# Fitting an antibody to holo-[acyl-carrier-protein] synthase

The surface covered by this antibody Fv is a largely helical face of holo-[acyl-carrier-protein] synthase from Aquifex aeolicus, together with neighbouring loops and part of a strand. It mixes nonpolar patches with charged side chains. All structures and binding outcomes here are computed predictions, and none comes from an experiment.

Target: MIGVDIVKNERIKDALERFGDKFLDRIYTKRELEYCYAHCDFLPCLAARWAGKEAVLKAFYTEFKIFLRFKEIEILGNRGRPPTVVINREGVEEILKNYEVIVSLSHERDYSVAVAYIKKKS

Starting antibody: VH: QVQLVQSGAEVKKPGSSVKVSCKASGYTFKDYFISWVRQAPGQGLEYLGYIVPIIGLTNYNDKFKGRVTITADKSTSTAYMELSSLRSEDTAVYYCARSSIFTSNSKFDVWGQGTMVTVSS VL: DVVMTQSPLSLPVTLGQPASISCRSSQSLLDDFGDSNLYWFQQRPGQSPRRLIYKASNRDSGVPDRFSGSGSGTDFTLKISRVEAEDVGVYYCMQALETPYTFGQGTKLEIK

Structure prediction before any mutation:
């Protein structure tokens, strides 16, 4: 199953301006925030992870009819390689045993895009 | 006018602590994180750590092994760096610098004037 | 920690002549988006550092166009096309890909 999402980077800025740290705490894990603050530009990094979480959420719902929360989807950076996706949700252990969740991220100046792919393990 | 204004010079004895302030003006404080860097006399620049004031997230250079504490007060637009168990090699100018959380041209774009900390018996 | 190595450490230059400063990192500074997280700073005598170049090659607002940065990955260069008296000071490169952020040793530019 494939999911895709695109996010205007300014939307993250607008959300942070309107909702402050509550926005970040609801959407991102500590590891994701630490990576974005330490390893790449904060705004594109957060926007790409938002798009990644949306893409995973769409694909996971379509395949399994399970609605994940954004914070349950953790997208961990790997320099020059696709990020690692971790699903932190009780009750999906058997799914994760049999299925792989893969994400690819990209950005261009104003936008970030993500593709999520859920495939059965061989 | 964007400024970071630091507290004045300090003379300290070995084993004591110092707390340097960095007051921001001319911009929205919560839109930037604050990093701390020091420079020993005649030496290069050394990173200490940062704080992201909007969420209180901190990062510290492990070299200082828990002697550095960085805090922020959003109501006064001021960041603080405290260095404990001072040694003579901690004699340096301490700088704060800001980095935007929102833009790709973000790291260390504005620096404070520096605070000289002298550690001597 | 990422080690940043500058050369030369001392750079005497005749006014009006070009100057070039090299910076090398112990590992690639490319991020997930292909940007090199390399920054250049100028520190004039008795002053705080001032950012000149961000992301290897982007000149800051208010920085004269005689300053330019180049390079990607591990090898970077700061160039001054025609050195002026006001360019005297120490120049630092910094990586901001991984904490702790680390600086080169500095290059002292002096007028002969």
């Amino acid at each position: 199953m494939i999911g895709v999402d695109i996010v205007k980077n300014e939307r993250i800025k607008d959300a942070l301006e309107r909702f402050g740290d509550k926005f970040l705490d609801r959407i991102y894990t500590k590891r994701e925030l630490e990576y974005c603050y330490a390893h790449c530009d904060f705004l594109p990094c957060l926007a790409a992870r938002w798009a990644g979480k949306e893409a995973v959420l769409k694909a996971f719902y379509t395949e399994f009819k399970i609605f994940l929360r954004f914070k349950e989807i953790e997208i961990l950076g790997n320099r020059g390689r696709p990020p690692t996706v971790v699903i932190n949700r009780e009750g999906v252990e058997e799914i994760l045993k049999n299925y792989e969740v893969i994400v690819s991220l990209s950005h261009e100046r104003d936008y970030s895009v993500a593709v999520a792919y859920i495939k059965k393990k061989s | 006018q964007v400024q970071l204004v630091q507290s004045g010079a300090e003379v300290k004895k070995p084993g004591s602590s110092v707390k340097v302030s960095c007051k921001a003006s001319g911009y929205t404080f919560k839109d930037y994180f604050i990093s701390w860097v020091r420079q020993a006399p005649g030496q290069g620049l050394e990173y200490l750590g940062y704080i992201v004031p909007i969420i209180g997230l901190t990062n510290y250079n492990d070299k200082f092994k828990g002697r550095v504490t960085i805090t922020a007060d959003k109501s006064t637009s001021t960041a603080y760096m405290e260095l404990s168990s001072l040694r003579s090699e901690d004699t340096a100018v301490y700088y704060c610098a800001r980095s935007s959380i929102f833009t790709s041209n973000s790291k260390f774009d504005v620096w404070g004037q520096g605070t000289m900390v002298t550690v001597s018996s | 920690d990422v080690v940043m190595t500058q050369s030369p450490l001392s750079l005497p230059v005749t006014l009006g002549q070009p100057a070039s400063i090299s910076c090398r990192s112990s590992q690639s500074l490319l991020d997930d988006f292909g940007d090199s997280n390399l920054y250049w700073f100028q520190q004039r005598p008795g002053q705080s550092p001032r950012r000149l170049i961000y992301k290897a090659s982007n000149r800051d607002s208010g920085v004269p166009d005689r300053f330019s940065g180049s390079g990607s990955g591990t090898d970077f260069t700061l160039k001054i096309s025609r050195v002026e008296a006001e360019d005297v000071g120490v120049y630092y490169c910094m990586q901001a890909l991984e904490t702790p952020y680390t600086f080169g040793q500095g290059t002292k530019l002096e007028i002969k």

Numbering is sequential along each chain and follows no antibody scheme. Antibody residues are marked VH or VL, and unmarked residues belong to the target. Each variant is compared with the parent sequence, the best design so far.

## 1. VH K30R and VL F33Y

Combining VH K30R with VL F33Y is predicted to weaken binding. In the parent sequence, VH K30 in CDR-H1 only grazes E17, while VL F33 in CDR-L1 lies against P44, C45, A48, S106 and H107. The substitutions preserve a positive charge and an aromatic ring, yet the variant yields no reliable bound structure, so contacts cannot explain the loss.

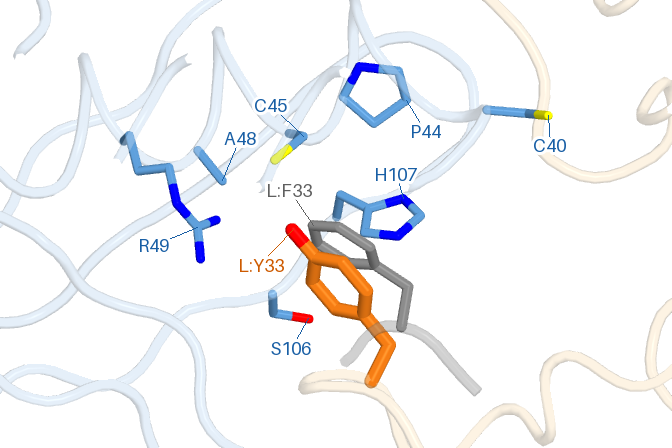
VL F33Y near P44, A48, R49 and H107, with the old side chain gray, the new one orange and target residues blue. In every panel, a dashed line is a polar contact in that particular model; some don't hold up in repeat predictions, and the text doesn't count them.

## 2. VL F33Y and VL D35Y

With VL F33Y and VL D35Y, the antibody is predicted to bind worse. VL D35 in CDR-L1 sits near the similarly charged D41, so a neutral replacement could ease repulsion. Two tyrosines might instead crowd the loop, but the modelled placement is too uncertain to tell.

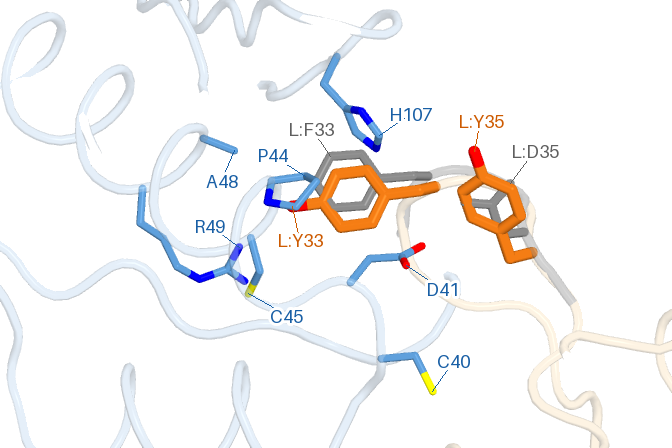
VL F33Y and VL D35Y near C40, D41, P44 and H107.

## 3. VH F33M, VH F102L and VL F33Y

The variant carrying VH F33M, VH F102L and VL F33Y is predicted to bind better and becomes the parent sequence. VL Y33 keeps most of the phenylalanine's packing, reaches C40, and adds a hydrogen bond to R49 and a backbone hydrogen bond to H107. Tyrosine plausibly suits this nonpolar patch with its polar rim.

VH L102 in CDR-H3 still rests on K13 and L16, while VH M33 in CDR-H1 loses a faint contact with Y37. The VH I101 backbone bond to L43 and the VL D32 salt bridge to R49 disappear. Since VL F33Y also appears in both earlier variants, its value may depend on the accompanying substitutions.

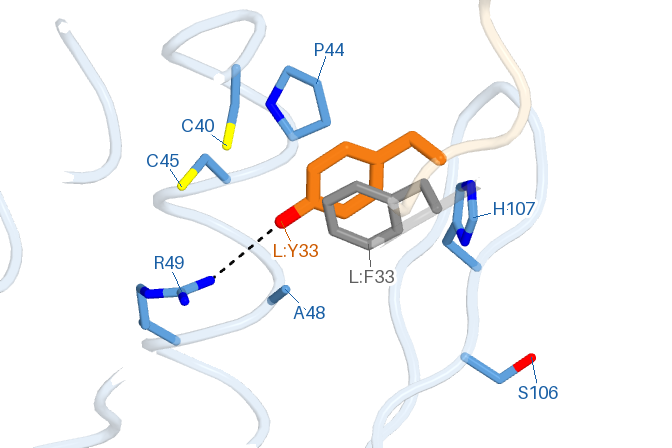
VL F33Y among C40, P44, A48, R49 and H107.

## 4. VH I55V, VH N105S and VL Y33D

VH I55V, VH N105S and VL Y33D together make predicted binding far worse, leaving no dependable complex. In the parent sequence, VH I55 in CDR-H2 touches L33 and Y37, and VH N105 in CDR-H3 brushes D41. Replacing the well-packed VL Y33 ring with a small, charged group is the likeliest cause, though it is not tested alone.

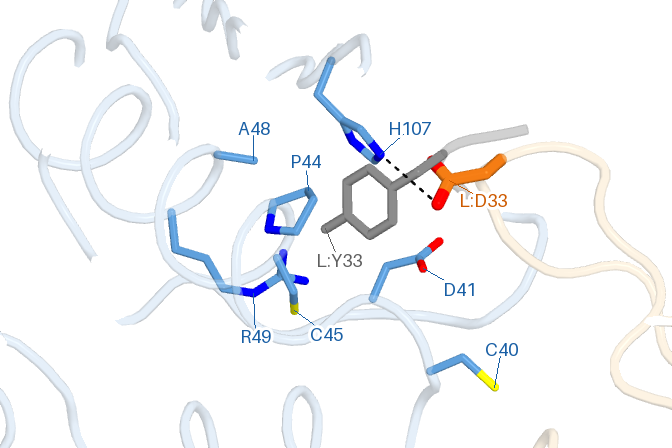
VL Y33D near D41, P44, A48 and H107.

## 5. VH I101W and VL Y101F

VH I101W with VL Y101F leaves predicted binding about the same, and neither is kept. The antibody shifts, and the CDR-H3 tryptophan touches K13, L16, F42 and L43, where isoleucine touches Y37 and F42. Lacking a hydroxyl, VL F101 in CDR-L3 trades a hydrogen bond to the A38 backbone for contact with C40. Gains and losses may cancel.

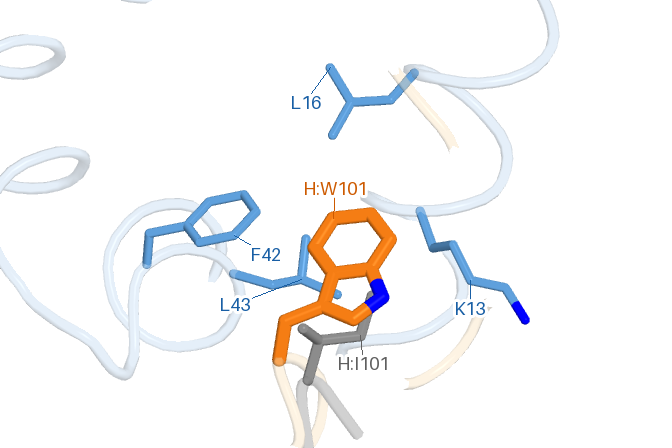
VH I101W near K13, L16, F42 and L43, with the old antibody laid onto the new pose.

## 6. VH I54M and VL K55Y

Substituting VH I54M and VL K55Y gives a variant predicted to bind worse, with no trustworthy placement. In the parent sequence, VH I54 in CDR-H2 meets G20 and D21, and VL K55 in CDR-L2 forms a salt bridge with D41. Tyrosine cannot supply that charge, which may contribute to the loss.

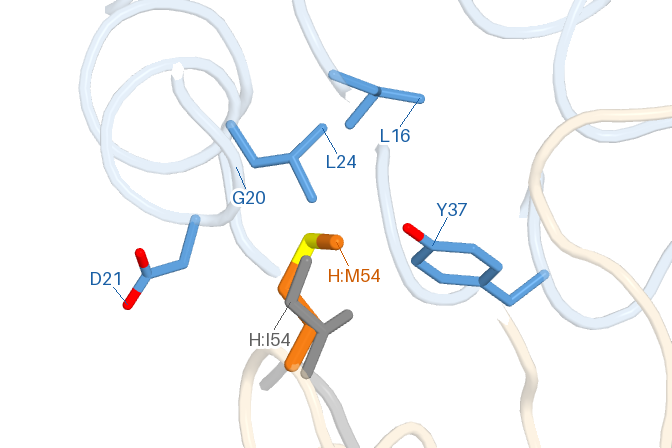
VH I54M near L16, G20, D21 and L24.

## 7. VH I101K and VH L102F

After VH I101K and VH L102F, predicted binding is worse and the bound arrangement is unresolved. Lysine puts a charge where isoleucine lies against Y37 and F42, probably a poor match. Phenylalanine also restores bulk beside K13 and L16, so either substitution could be responsible.

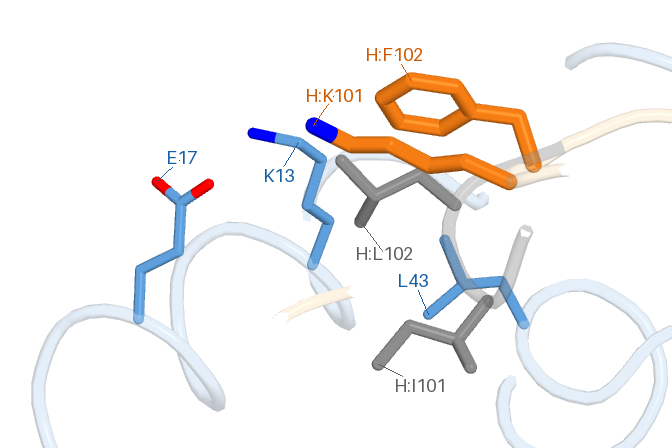
VH I101K and VH L102F near K13, E17 and L43, with the old antibody laid onto the new pose.

## 8. VL L97E and VL E98Q

VL L97E and VL E98Q make little difference to predicted binding, so the parent sequence stays. Within CDR-L3, the salt bridge to R79 passes from VL E98 to VL E97, and the backbone hydrogen bond to H39 survives. R79 apparently accepts an acidic partner from either position.

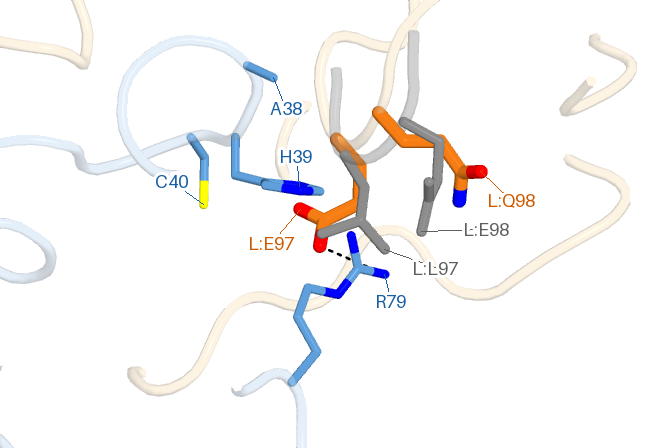
VL L97E and VL E98Q beside A38, H39 and R79.

## 9. VH I55V, VH T58A and VH I101L

The combination of VH I55V, VH T58A and VH I101L is predicted to bind about equally well and is not carried forward. As the antibody shifts, VH V55 moves to L16, and VH A58 gains a backbone hydrogen bond to Y37. VH L101 contacts F42 and L43 in place of Y37 and F42. VH V52 and VH I54 lose packing, perhaps offsetting these gains.

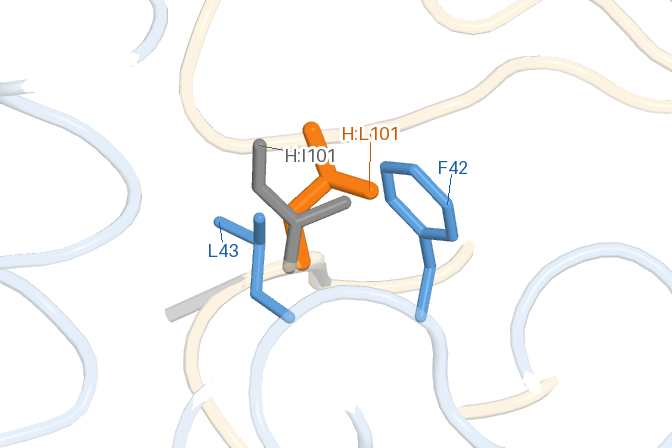
VH I101L beside F42 and L43, with the old antibody laid onto the new pose.

## 10. VH L57I and VH I101L

With VH L57I and VH I101L, the variant is predicted to bind slightly better and becomes the parent sequence. VH I57 in CDR-H2 keeps Y37 but releases E34, and VH L101 again settles on F42 and L43. The antibody shifts, letting VH D31 pair with K13 and VH Y50 bond to the Y37 backbone. Both substitutions change only side-chain branching, suggesting a small gain in shape fit.

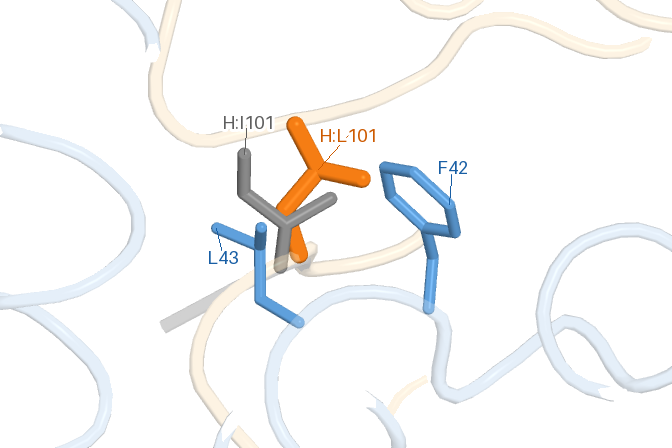
VH I101L with F42 and L43, the old antibody overlaid on the new pose.

## 11. VL Y33L and VL D35Q

VL Y33L plus VL D35Q leaves predicted binding essentially unchanged, and the parent sequence stands. In a shifted complex, leucine retains the tyrosine's contacts with A48, L105 and H107, loses S106, and adds C40 and P44. VL Q35 meets H107 more closely than aspartate does. The patch seems to need nonpolar bulk more than a ring.

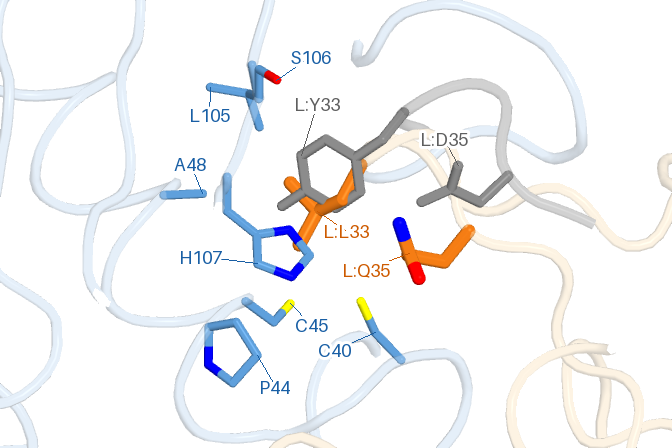
VL Y33L and VL D35Q near P44, A48, L105 and H107, with the old antibody laid onto the new pose.

## 12. VH M33F and VH K107G

VH M33F and VH K107G are predicted to improve binding, and both enter the parent sequence. The restored phenylalanine touches C40 and F42, whereas methionine reaches only C40. VH G107 in CDR-H3 gives up the lysine's salt bridge to D41 and most of its contact with C40. Elsewhere, VH V52 reaches F42 and VH S104 gains a backbone bond with R109. Glycine may let the loop settle while the ring improves packing, but their contributions cannot be separated.

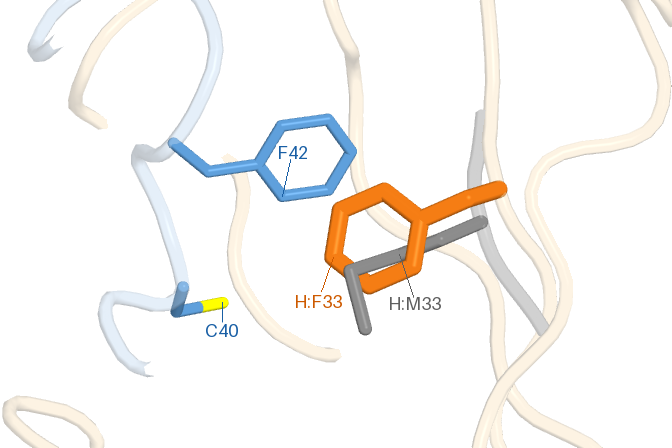
VH M33F beside C40 and F42.

## 13. VH L101W and VL T99V

The variant with VH L101W and VL T99V is predicted to bind far worse. VL V99 in CDR-L3 preserves the threonine's contacts with A38. Tryptophan keeps L43 and reaches K13 and L16, but loses F42, as do VH F33 and VH V52. Disrupted packing around F42 may explain the contrast with variant 5, where tryptophan retains that contact.

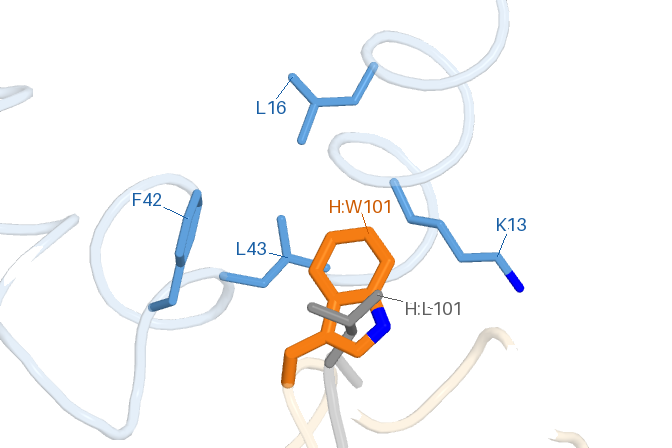
VH L101W near K13, L16, F42 and L43.

## 14. VH I55S, VH L102Y and VL A96G

For VH I55S, VH L102Y and VL A96G together, predicted binding holds level, and none is kept. VH S55 still touches L16. VH Y102 retains the leucine's contacts with N9, E10 and K13 and adds packing against N9. VL G96 in CDR-L3 loses packing against C40 but keeps the backbone hydrogen bond, which needs no side chain.

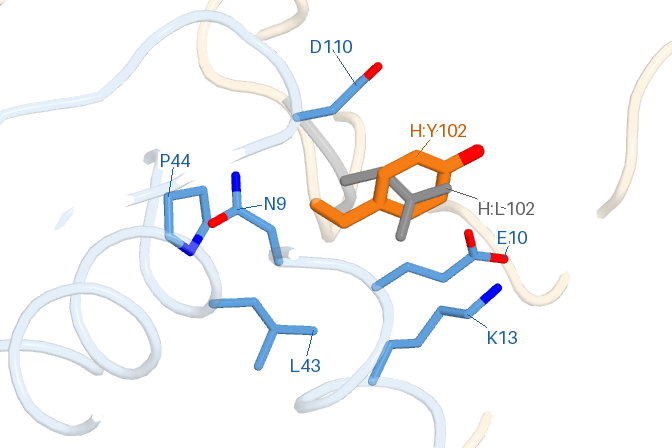
VH L102Y near N9, E10 and K13.

## 15. VH I54W and VH T103W

Introducing VH I54W and VH T103W worsens predicted binding, so both are dropped. VH W54 keeps K13 and adds E17, while VH W103 in CDR-H3 stays on R109. However, the VH K30 salt bridge to E17, the VH I57 contact with Y37 and the VL Y101 bond to A38 are lost. The large rings may displace their neighbours.

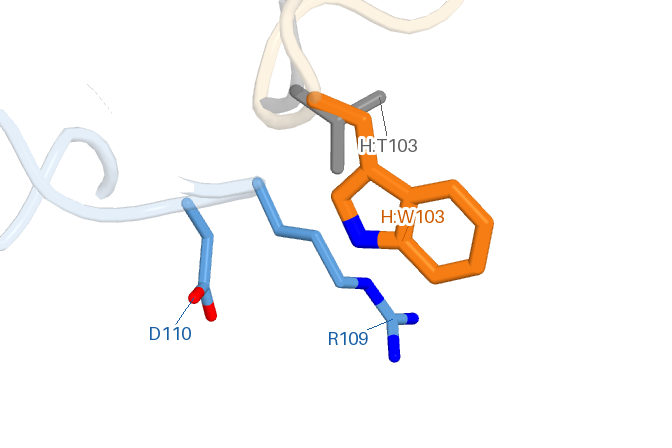
VH T103W beside R109 and D110.

## The resulting design and what the target favors

Variant 12 is the best overall. It carries VH L57I, VH I101L, VH F102L, VH K107G and VL F33Y, and is predicted to bind far better than the starting antibody, with moderate confidence in its modelled interface.

Final antibody: VH: QVQLVQSGAEVKKPGSSVKVSCKASGYTFKDYFISWVRQAPGQGLEYLGYIVPIIGITNYNDKFKGRVTITADKSTSTAYMELSSLRSEDTAVYYCARSSLLTSNSGFDVWGQGTMVTVSS VL: DVVMTQSPLSLPVTLGQPASISCRSSQSLLDDYGDSNLYWFQQRPGQSPRRLIYKASNRDSGVPDRFSGSGSGTDFTLKISRVEAEDVGVYYCMQALETPYTFGQGTKLEIK

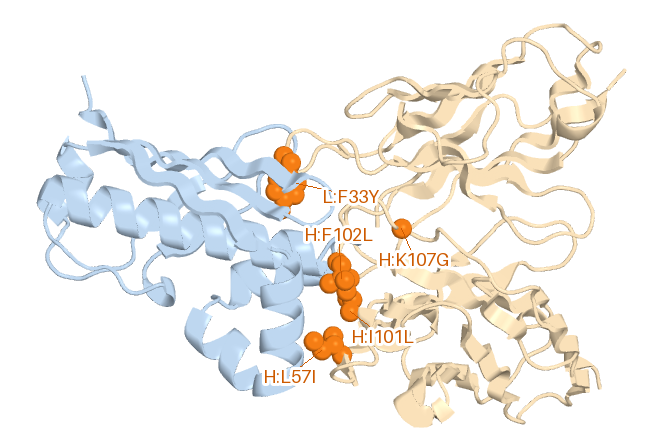
The final complex, with the target pale blue, the antibody pale orange and side chains that differ from the start as orange spheres.

The predictions favor nonpolar cover over two patches. Around F42 and L43, this comes from an aromatic VH F33 and the aliphatic VH V52 and VH L101, accompanied by a small VH G107. Around A48, L105 and H107, it comes from VL Y33, although leucine appears to be tolerated.

Around these patches, the favored design pairs opposite charges: VH K30 with E17, VH D31 with K13, VL D32 with R49, VL K55 with D41, and an acidic CDR-L3 residue with R79. Backbone hydrogen bonds tie CDR-L3 to A38 and C40.

Because substitutions always come in combinations, the cautions are inferences. The predictions argue against a charged side chain at VL 33 or VH 101, against removing the VL K55 charge, and against large rings that add contacts while disturbing F42 packing or nearby polar bonds.